Mutational analysis of a minibinder against an SCP2 domain

The target was the SCP2 sterol-binding domain-containing protein from Acidimicrobiia bacterium.

Target sequence: MTAQFLSDEWFEAANTALAADDGFQSAATGTELVLQFNVTDGPQGERHYTLVLDGEGGSVASGTHDDPDATITNNYDTAVAISKGDLNVQTAFITGKVKVDGNMAKIMMNVGALNAFASALSGLDASY

Starting binder sequence: SDEELREFLEEFRRKFPGVYDEALRLARRYARDPSTHGEIVDFLERMAERMSREENYDVFRAMMILMYFEKKKQ

Here is the predicted structure of the unmutated complex.
């Protein structure tokens, strides 16, 4: 069964893909970063999820974090386009489709890990 | 569009000419030598100490736009 984008089943599939992706795991090792994602205007309303890189690897979980390094906000259609690989994240940011609040230097420091994160999830089979 | 990005940069340069000049220099250096990435991180850290939250959003956006355009020249 194809998991609905940003459902609990989708996060399970996402974590499996992250664990299996050598590029992502290599980029996440030694990296400490907590990003909160807020996705608006989707079929289930507003969704929140957190990417945690803890120095040993990375995972995503539904919900919010008490003290993220940065918060990233975009609407559902933008999130879908990024997830499918139809929209580059950097392009989405510079054109205003993605808003960032928090530690910009830490985001820039870890752009490689964030690109690897997006790449690892770009092939997931999901319903939208 | 690229035109909208250039308009943002023109307005940013008018408001913060010194910051713009430094960001452009860093973007050009990074396009030629990606190992200089740490200089961009240092720049953003310095701006975070000197400027407001809203100004730092604009600095980060300008930095990323300049990197985008400099990469396209390659």
């Amino acid at each position: 069964m194809t998991a609905q984008f940003l459902s609990d089943e989708w996060f399970e599939a996402a974590n499996t893909a992250l664990a299996a992706d050598d590029g992502f795991q290599s980029a996440a090792t030694g990296t400490e970063l907590v990003l909160q994602f807020n996705v608006t205007d989707g079929p289930q309303g507003e969704r929140h999820y957190t990417l945690v890189l803890d120095g040993e690897g990375g995972s995503v979980a539904s919900g919010t974090h008490d003290d993220p390094d940065a918060t990233i906000t975009n609407n559902y259609d933008t999130a879908v386009a990024i997830s499918k690989g139809d929209l580059n994240v950097q392009t989405a940011f510079i054109t205003g489709k993605v808003k960032v609040d928090g530690n910009m230097a830490k985001i820039m420091m870890n752009v490689g890990a964030l690109n690897a994160f997006a790449s690892a999830l770009s092939g997931l089979d999901a319903s939208y | 569009s690229d035109e909208e990005l250039r308009e943002f940069l023109e307005e940013f340069r008018r408001k913060f000419p010194g910051v713009y000049d430094e960001a452009l220099r860093l973007a050009r250096r990074y396009a030629r030598d990606p190992s200089t990435h740490g200089e961009i991180v240092d720049f953003l850290e310095r701006m975070a100490e000197r400027m407001s939250r809203e100004e730092n959003y604009d600095v980060f956006r300008a930095m990323m736009i300049l990197m985008y355009f400099e990469k396209k020249k390659q």

All structures and binding outcomes below were computed, and none was measured experimentally.

1. The mutation p.Val41Met replaced a valine in binder helix 3 that rested against target Met108 and Met109. With it installed, the binder was predicted to be far inferior to the starting design, which remained the baseline. No reliable complex emerged, perhaps because the longer side chain could not fit where compact valine had sat.

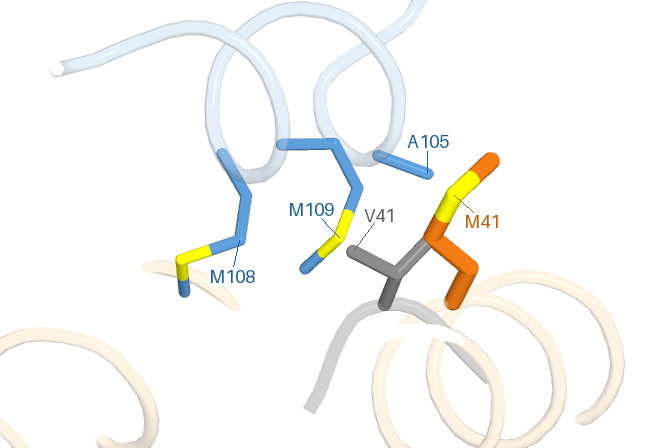
The binder's p.Val41Met beside target Ala105, Met108 and Met109, with the old side chain gray, the new one orange and target residues blue. Each close-up shows one of several predicted models, with close polar atoms joined by dashes; the text goes by what most predictions agree on, which may be fewer bonds.

2. This step paired p.Val41Trp, beside target Met108 and Met109, with p.Tyr68Ile, which removed a helix 4 ring touching target Ile94. The variant was predicted to bind much worse and was discarded. Its placement was again uncertain. Crowding at position 41 would fit both steps, although neither mutation here was isolated.

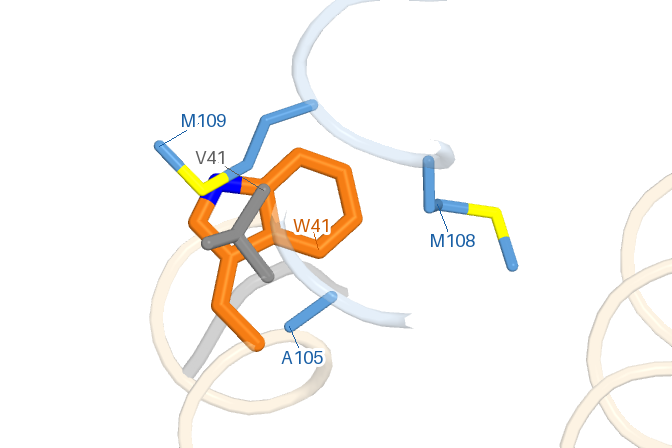
The p.Val41Trp mutation with target Ala105, Met108 and Met109.

3. The mutations p.Phe8Tyr, in helix 1, and p.Met51Phe, in a loop, altered residues with no persistent target contact. The predicted grip tightened, and both entered the baseline. Neither new residue engaged the target, but binder Tyr57 and Arg61 left target Phe93 and gained hydrogen bonds to the backbone of target Val98 and Thr95, respectively. Arg61 also reached target Gly96. The pair may have repositioned helix 4, though their contributions could not be separated.

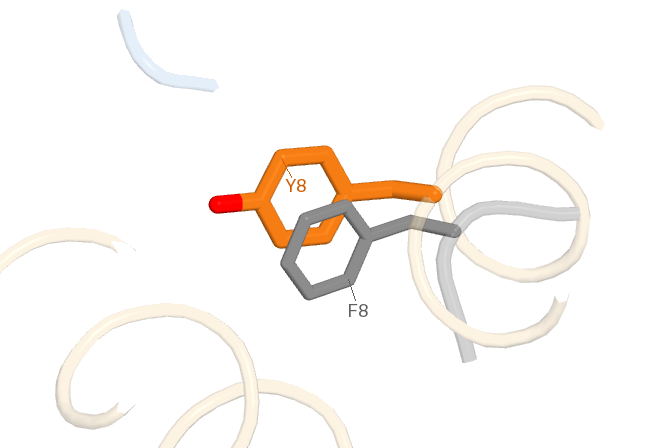
The p.Phe8Tyr mutation, with no target residue near enough to draw.

4. The mutation p.Ser35Gly removed the side chain of a loop residue that made no steady target contact. The variant was expected to bind less avidly than the baseline and was dropped. Glycine likewise stayed clear of the target, while binder Arg61 lost target Gly96. The contacts offered no firm explanation.

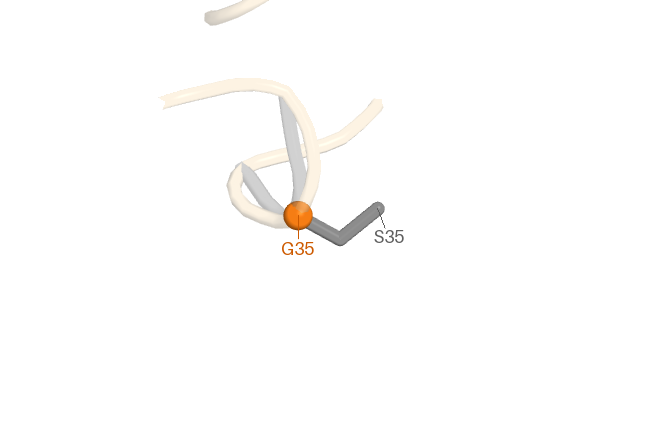
The p.Ser35Gly mutation, with no target residue in range.

5. This step combined p.Leu44Ala, at a helix 3 residue touching target Ala105 and Met108, with p.Met64Phe, at a helix 4 residue touching target Gln90, Phe93 and Met108. Predicted binding deteriorated sharply, and neither was kept. Phe64 retained the methionine's partners, but Ala44 lost Ala105 and binder His37 disengaged from target Met108 and Met109. Helix 4 gained contacts with Phe93 and Ala105, suggesting that the two mutations had tilted the binder at the expense of helix 3.

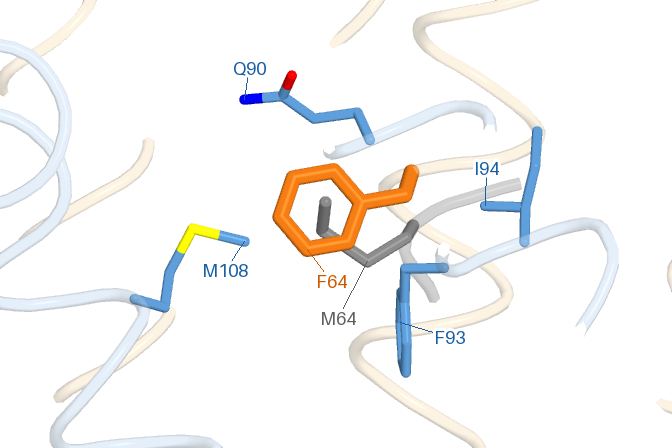
The p.Met64Phe mutation with target Gln90, Phe93, Ile94 and Met108.

6. The mutation p.Phe60Ile replaced a helix 4 ring nestled among target Phe93, Met104, Ile107 and Met108. It yielded a binder predicted to grip far less firmly, and was rejected. No dependable binding arrangement was found. Isoleucine, although hydrophobic, probably lacked the reach and flat face needed to cover this patch.

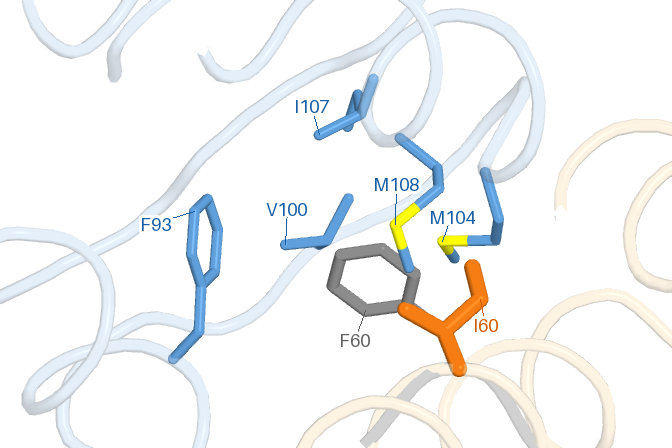
The p.Phe60Ile variant laid onto the earlier design's pose, with target Phe93, Val100, Met104, Ile107 and Met108.

7. The mutation p.Leu44Phe enlarged the residue lying against target Ala105 and Met108. The resulting binder was predicted to be inferior, so leucine stayed. The ring kept both partners and added target Met104, but binder Arg61 lost its side-chain packing with target Ile94 and Gly96. Extra bulk may have eased helix 4 away from the surface.

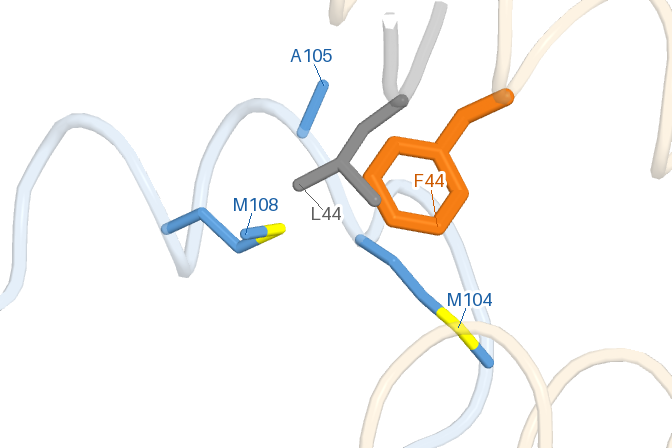
The p.Leu44Phe mutation with target Met104, Ala105 and Met108.

8. The mutation p.Arg29Lys preserved a positive charge in helix 2, at a position without steady target contact. The variant was predicted to bind better and became the baseline. Lysine made no lasting contact either, leaving the gain unexplained by the interface.

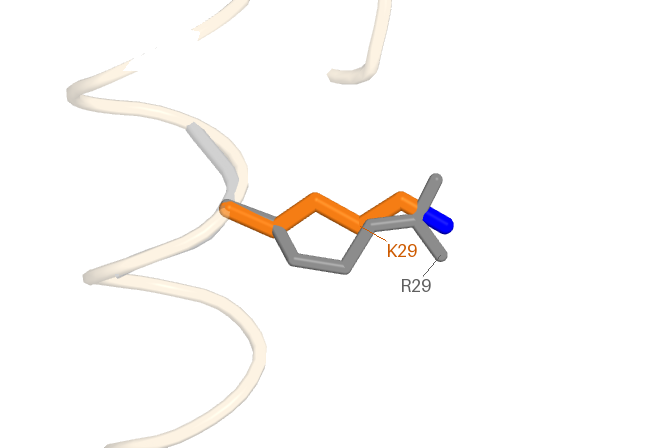
The p.Arg29Lys mutation, with no target residue close enough to show.

9. The mutation p.Ser35Gly, at the loop serine lying off the interface, was applied to the updated baseline. The predicted grip neither tightened nor loosened appreciably, and serine was retained. Glycine again formed no steady contact. The penalty in step 4 may therefore have depended on the surrounding sequence or reflected variation between predictions.

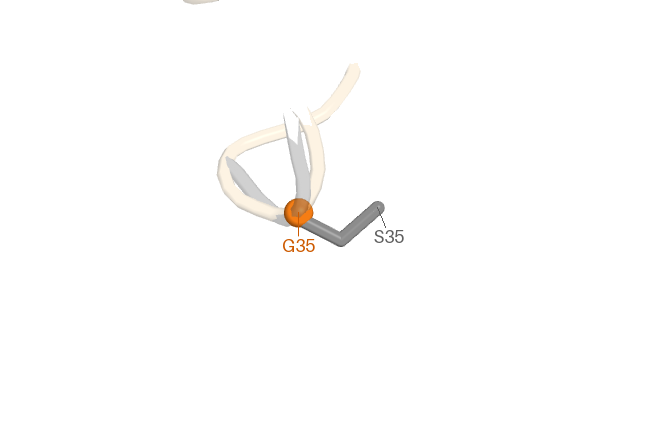
The p.Ser35Gly mutation, without any target residue nearby to draw.

10. The mutation p.Leu5Glu introduced a charge where helix 1 met target Ile94. The variant was expected to bind less avidly and was set aside. Glutamate lay against target Thr95 instead, and binder Arg61 also lost its packing with Ile94. A carboxylate was presumably a poor substitute for leucine beside this nonpolar side chain.

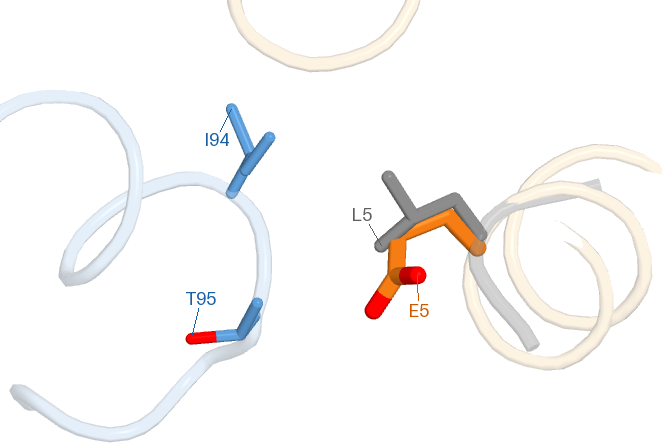
The p.Leu5Glu mutation with target Ile94 and Thr95.

11. The mutation p.Met64Leu changed the residue spanning target Gln90, Phe93 and Met108. Predicted binding deteriorated, and methionine was kept. Leucine held Phe93 and Met108 but lost Gln90, suggesting that a longer, unbranched chain followed this surface better.

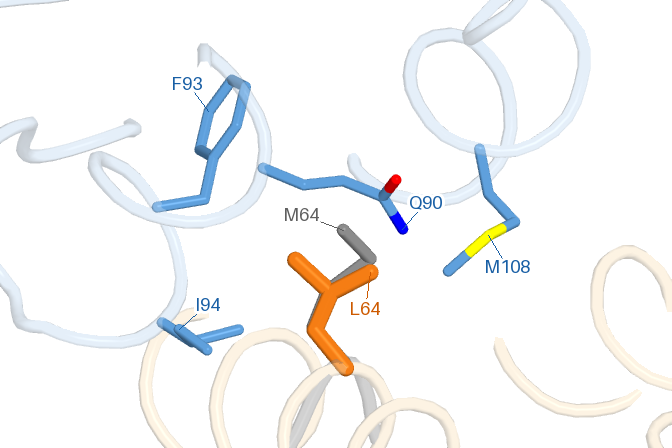
The p.Met64Leu mutation with target Gln90, Phe93, Ile94 and Met108.

12. The mutation p.Phe60Ser put a small polar group in place of the ring touching target Phe93, Met104, Ile107 and Met108. It yielded a far weaker predicted grip and was discarded. As with isoleucine, the binder could not be placed reliably, consistent with a need for a large hydrophobic side chain here.

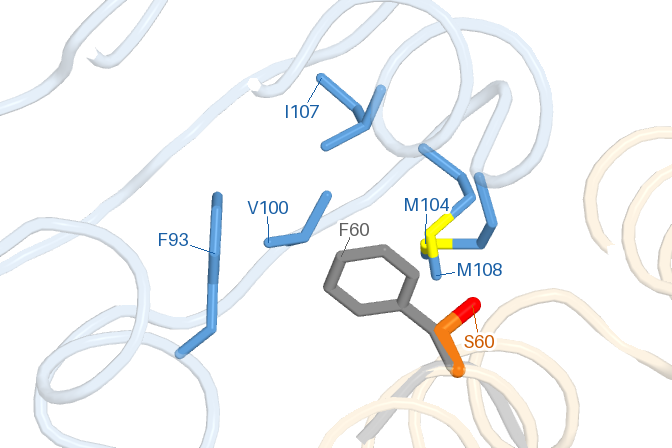
The p.Phe60Ser variant superimposed on the earlier design's pose, with target Phe93, Val100, Met104, Ile107 and Met108.

13. The mutation p.His37Leu replaced a helix 3 histidine that touched target Met108 and Met109 and hydrogen-bonded to the Met108 backbone. With leucine installed, the binder was predicted to be superior and became the baseline. Only the nonpolar contact with Met108 remained. Leucine may have suited methionine better, and a hydrogen bond that competes with water can be worth little.

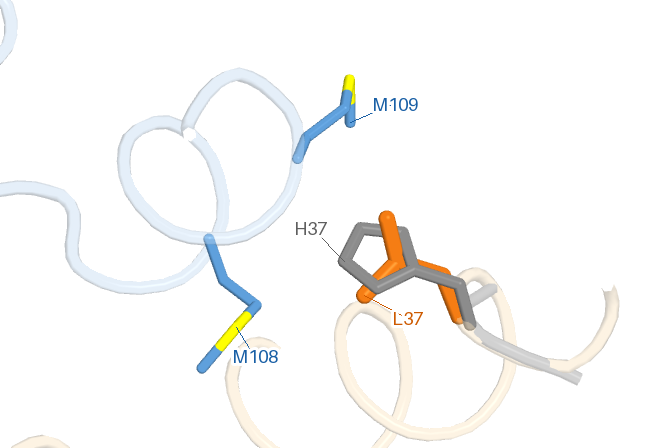
The p.His37Leu mutation with target Met108 and Met109.

14. This step joined p.Glu45Asp, shortening a helix 3 residue against target Ala105, with p.Tyr68Ser, removing the ring beside target Ile94. The variant was predicted to bind about the same and was not adopted. Asp45 only grazed target Asn103 and Ala105, Ser68 scarcely reached Ile94, and binder Arg61 lost its packing with Ile94. Both positions appeared peripheral, unless their effects had cancelled.

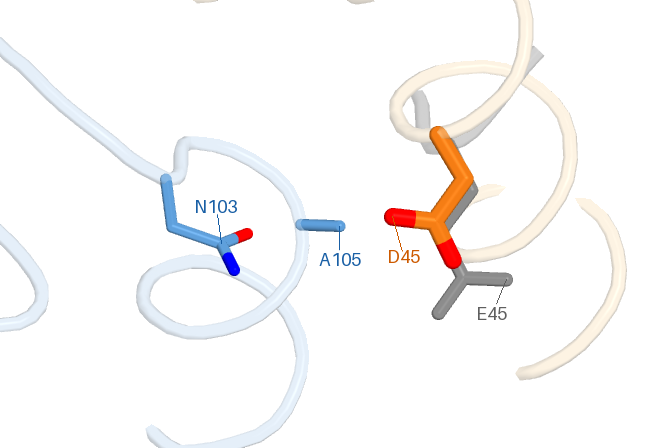
The p.Glu45Asp mutation with target Asn103 and Ala105.

15. The mutation p.Ile65Met replaced a branched helix 4 residue adjoining target Ile94. The predicted grip loosened, and isoleucine stayed. Methionine still touched Ile94, and binder Tyr57 gained target Met104, but binder Arg61 lost its packing with Ile94 and Gly96 and its hydrogen bond to target Thr95. The stiffer isoleucine may have helped hold Arg61, one helical turn away, in position.

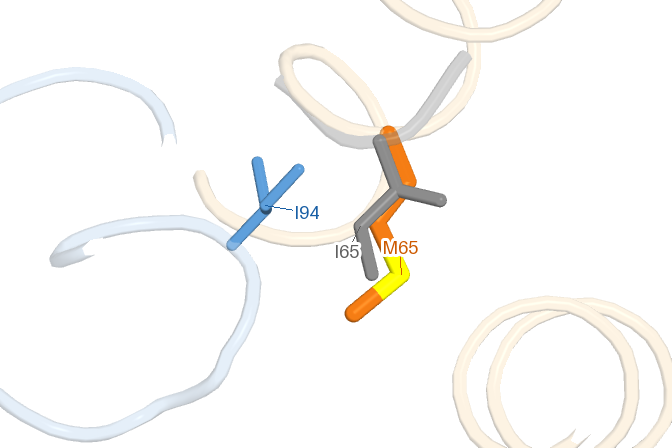
The p.Ile65Met mutation with target Ile94.

16. The mutation p.Arg61Phe removed a helix 4 arginine that lay along target Ile94, Thr95 and Gly96, hydrogen-bonded to the Ile94 and Thr95 backbone, and sat near the like-charged target Lys99. The variant was expected to bind far less avidly and was rejected. No credible complex was obtained. Phenylalanine could not donate those hydrogen bonds, which probably mattered more than any relief of charge repulsion.

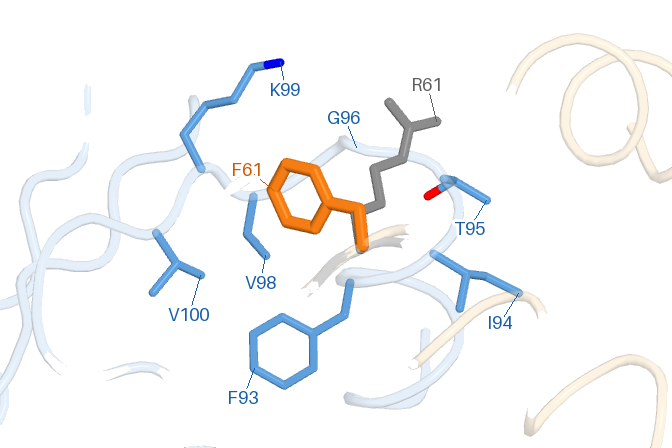
The p.Arg61Phe variant overlaid on the earlier design's pose, with target Phe93, Ile94, Thr95, Gly96, Val98, Lys99 and Val100.

The best design was that of step 13, carrying p.Phe8Tyr, p.Arg29Lys, p.His37Leu and p.Met51Phe. It was predicted to bind far better than the starting design, with a confidently modelled interface.

Final binder sequence: SDEELREYLEEFRRKFPGVYDEALRLARKYARDPSTLGEIVDFLERMAERFSREENYDVFRAMMILMYFEKKKQ

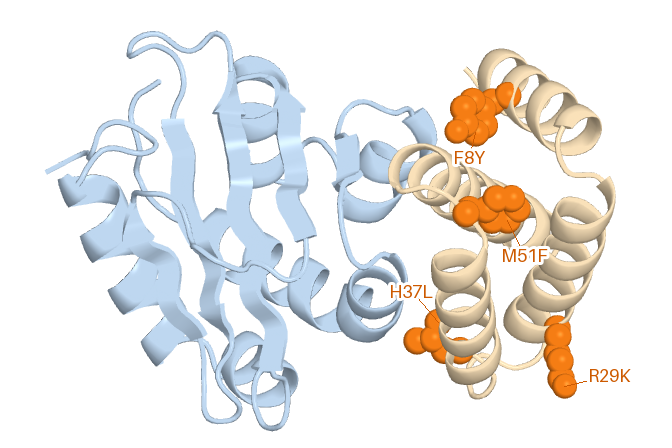
The whole final complex, with the target pale blue, the binder pale orange and side chains differing from the start as orange spheres.

Overall, the predictions favored closely fitted hydrophobic residues on binder helices 3 and 4. The target patch of Phe93, Met104, Ile107 and Met108 called for a large ring, supplied by binder Phe60, with flexible Met64 extending to target Gln90. Around target Ala105 and Met108, the preferred binder residues were compact Val41 and medium-sized Leu37 and Leu44, accompanied by the untested Ile40 and Met67. Target Ile94 was best served by nonpolar Leu5 and branched Ile65.

Polar contacts bordered this core. Binder Arg61 supplied hydrogen bonds to the backbone of target Ile94 and Thr95, and appeared difficult to replace. Binder Tyr57 bonded to the target Val98 backbone and Arg53 formed a salt bridge with target Asp101, though neither was mutated. Binder positions 45 and 68 seemed tolerant, and changes away from the interface were also worth exploring. The predictions disfavored added bulk at binder positions 41 and 44, a smaller residue at 60, a negative charge at 5, leucine at 64, methionine at 65 and loss of the hydrogen-bond donor at 61.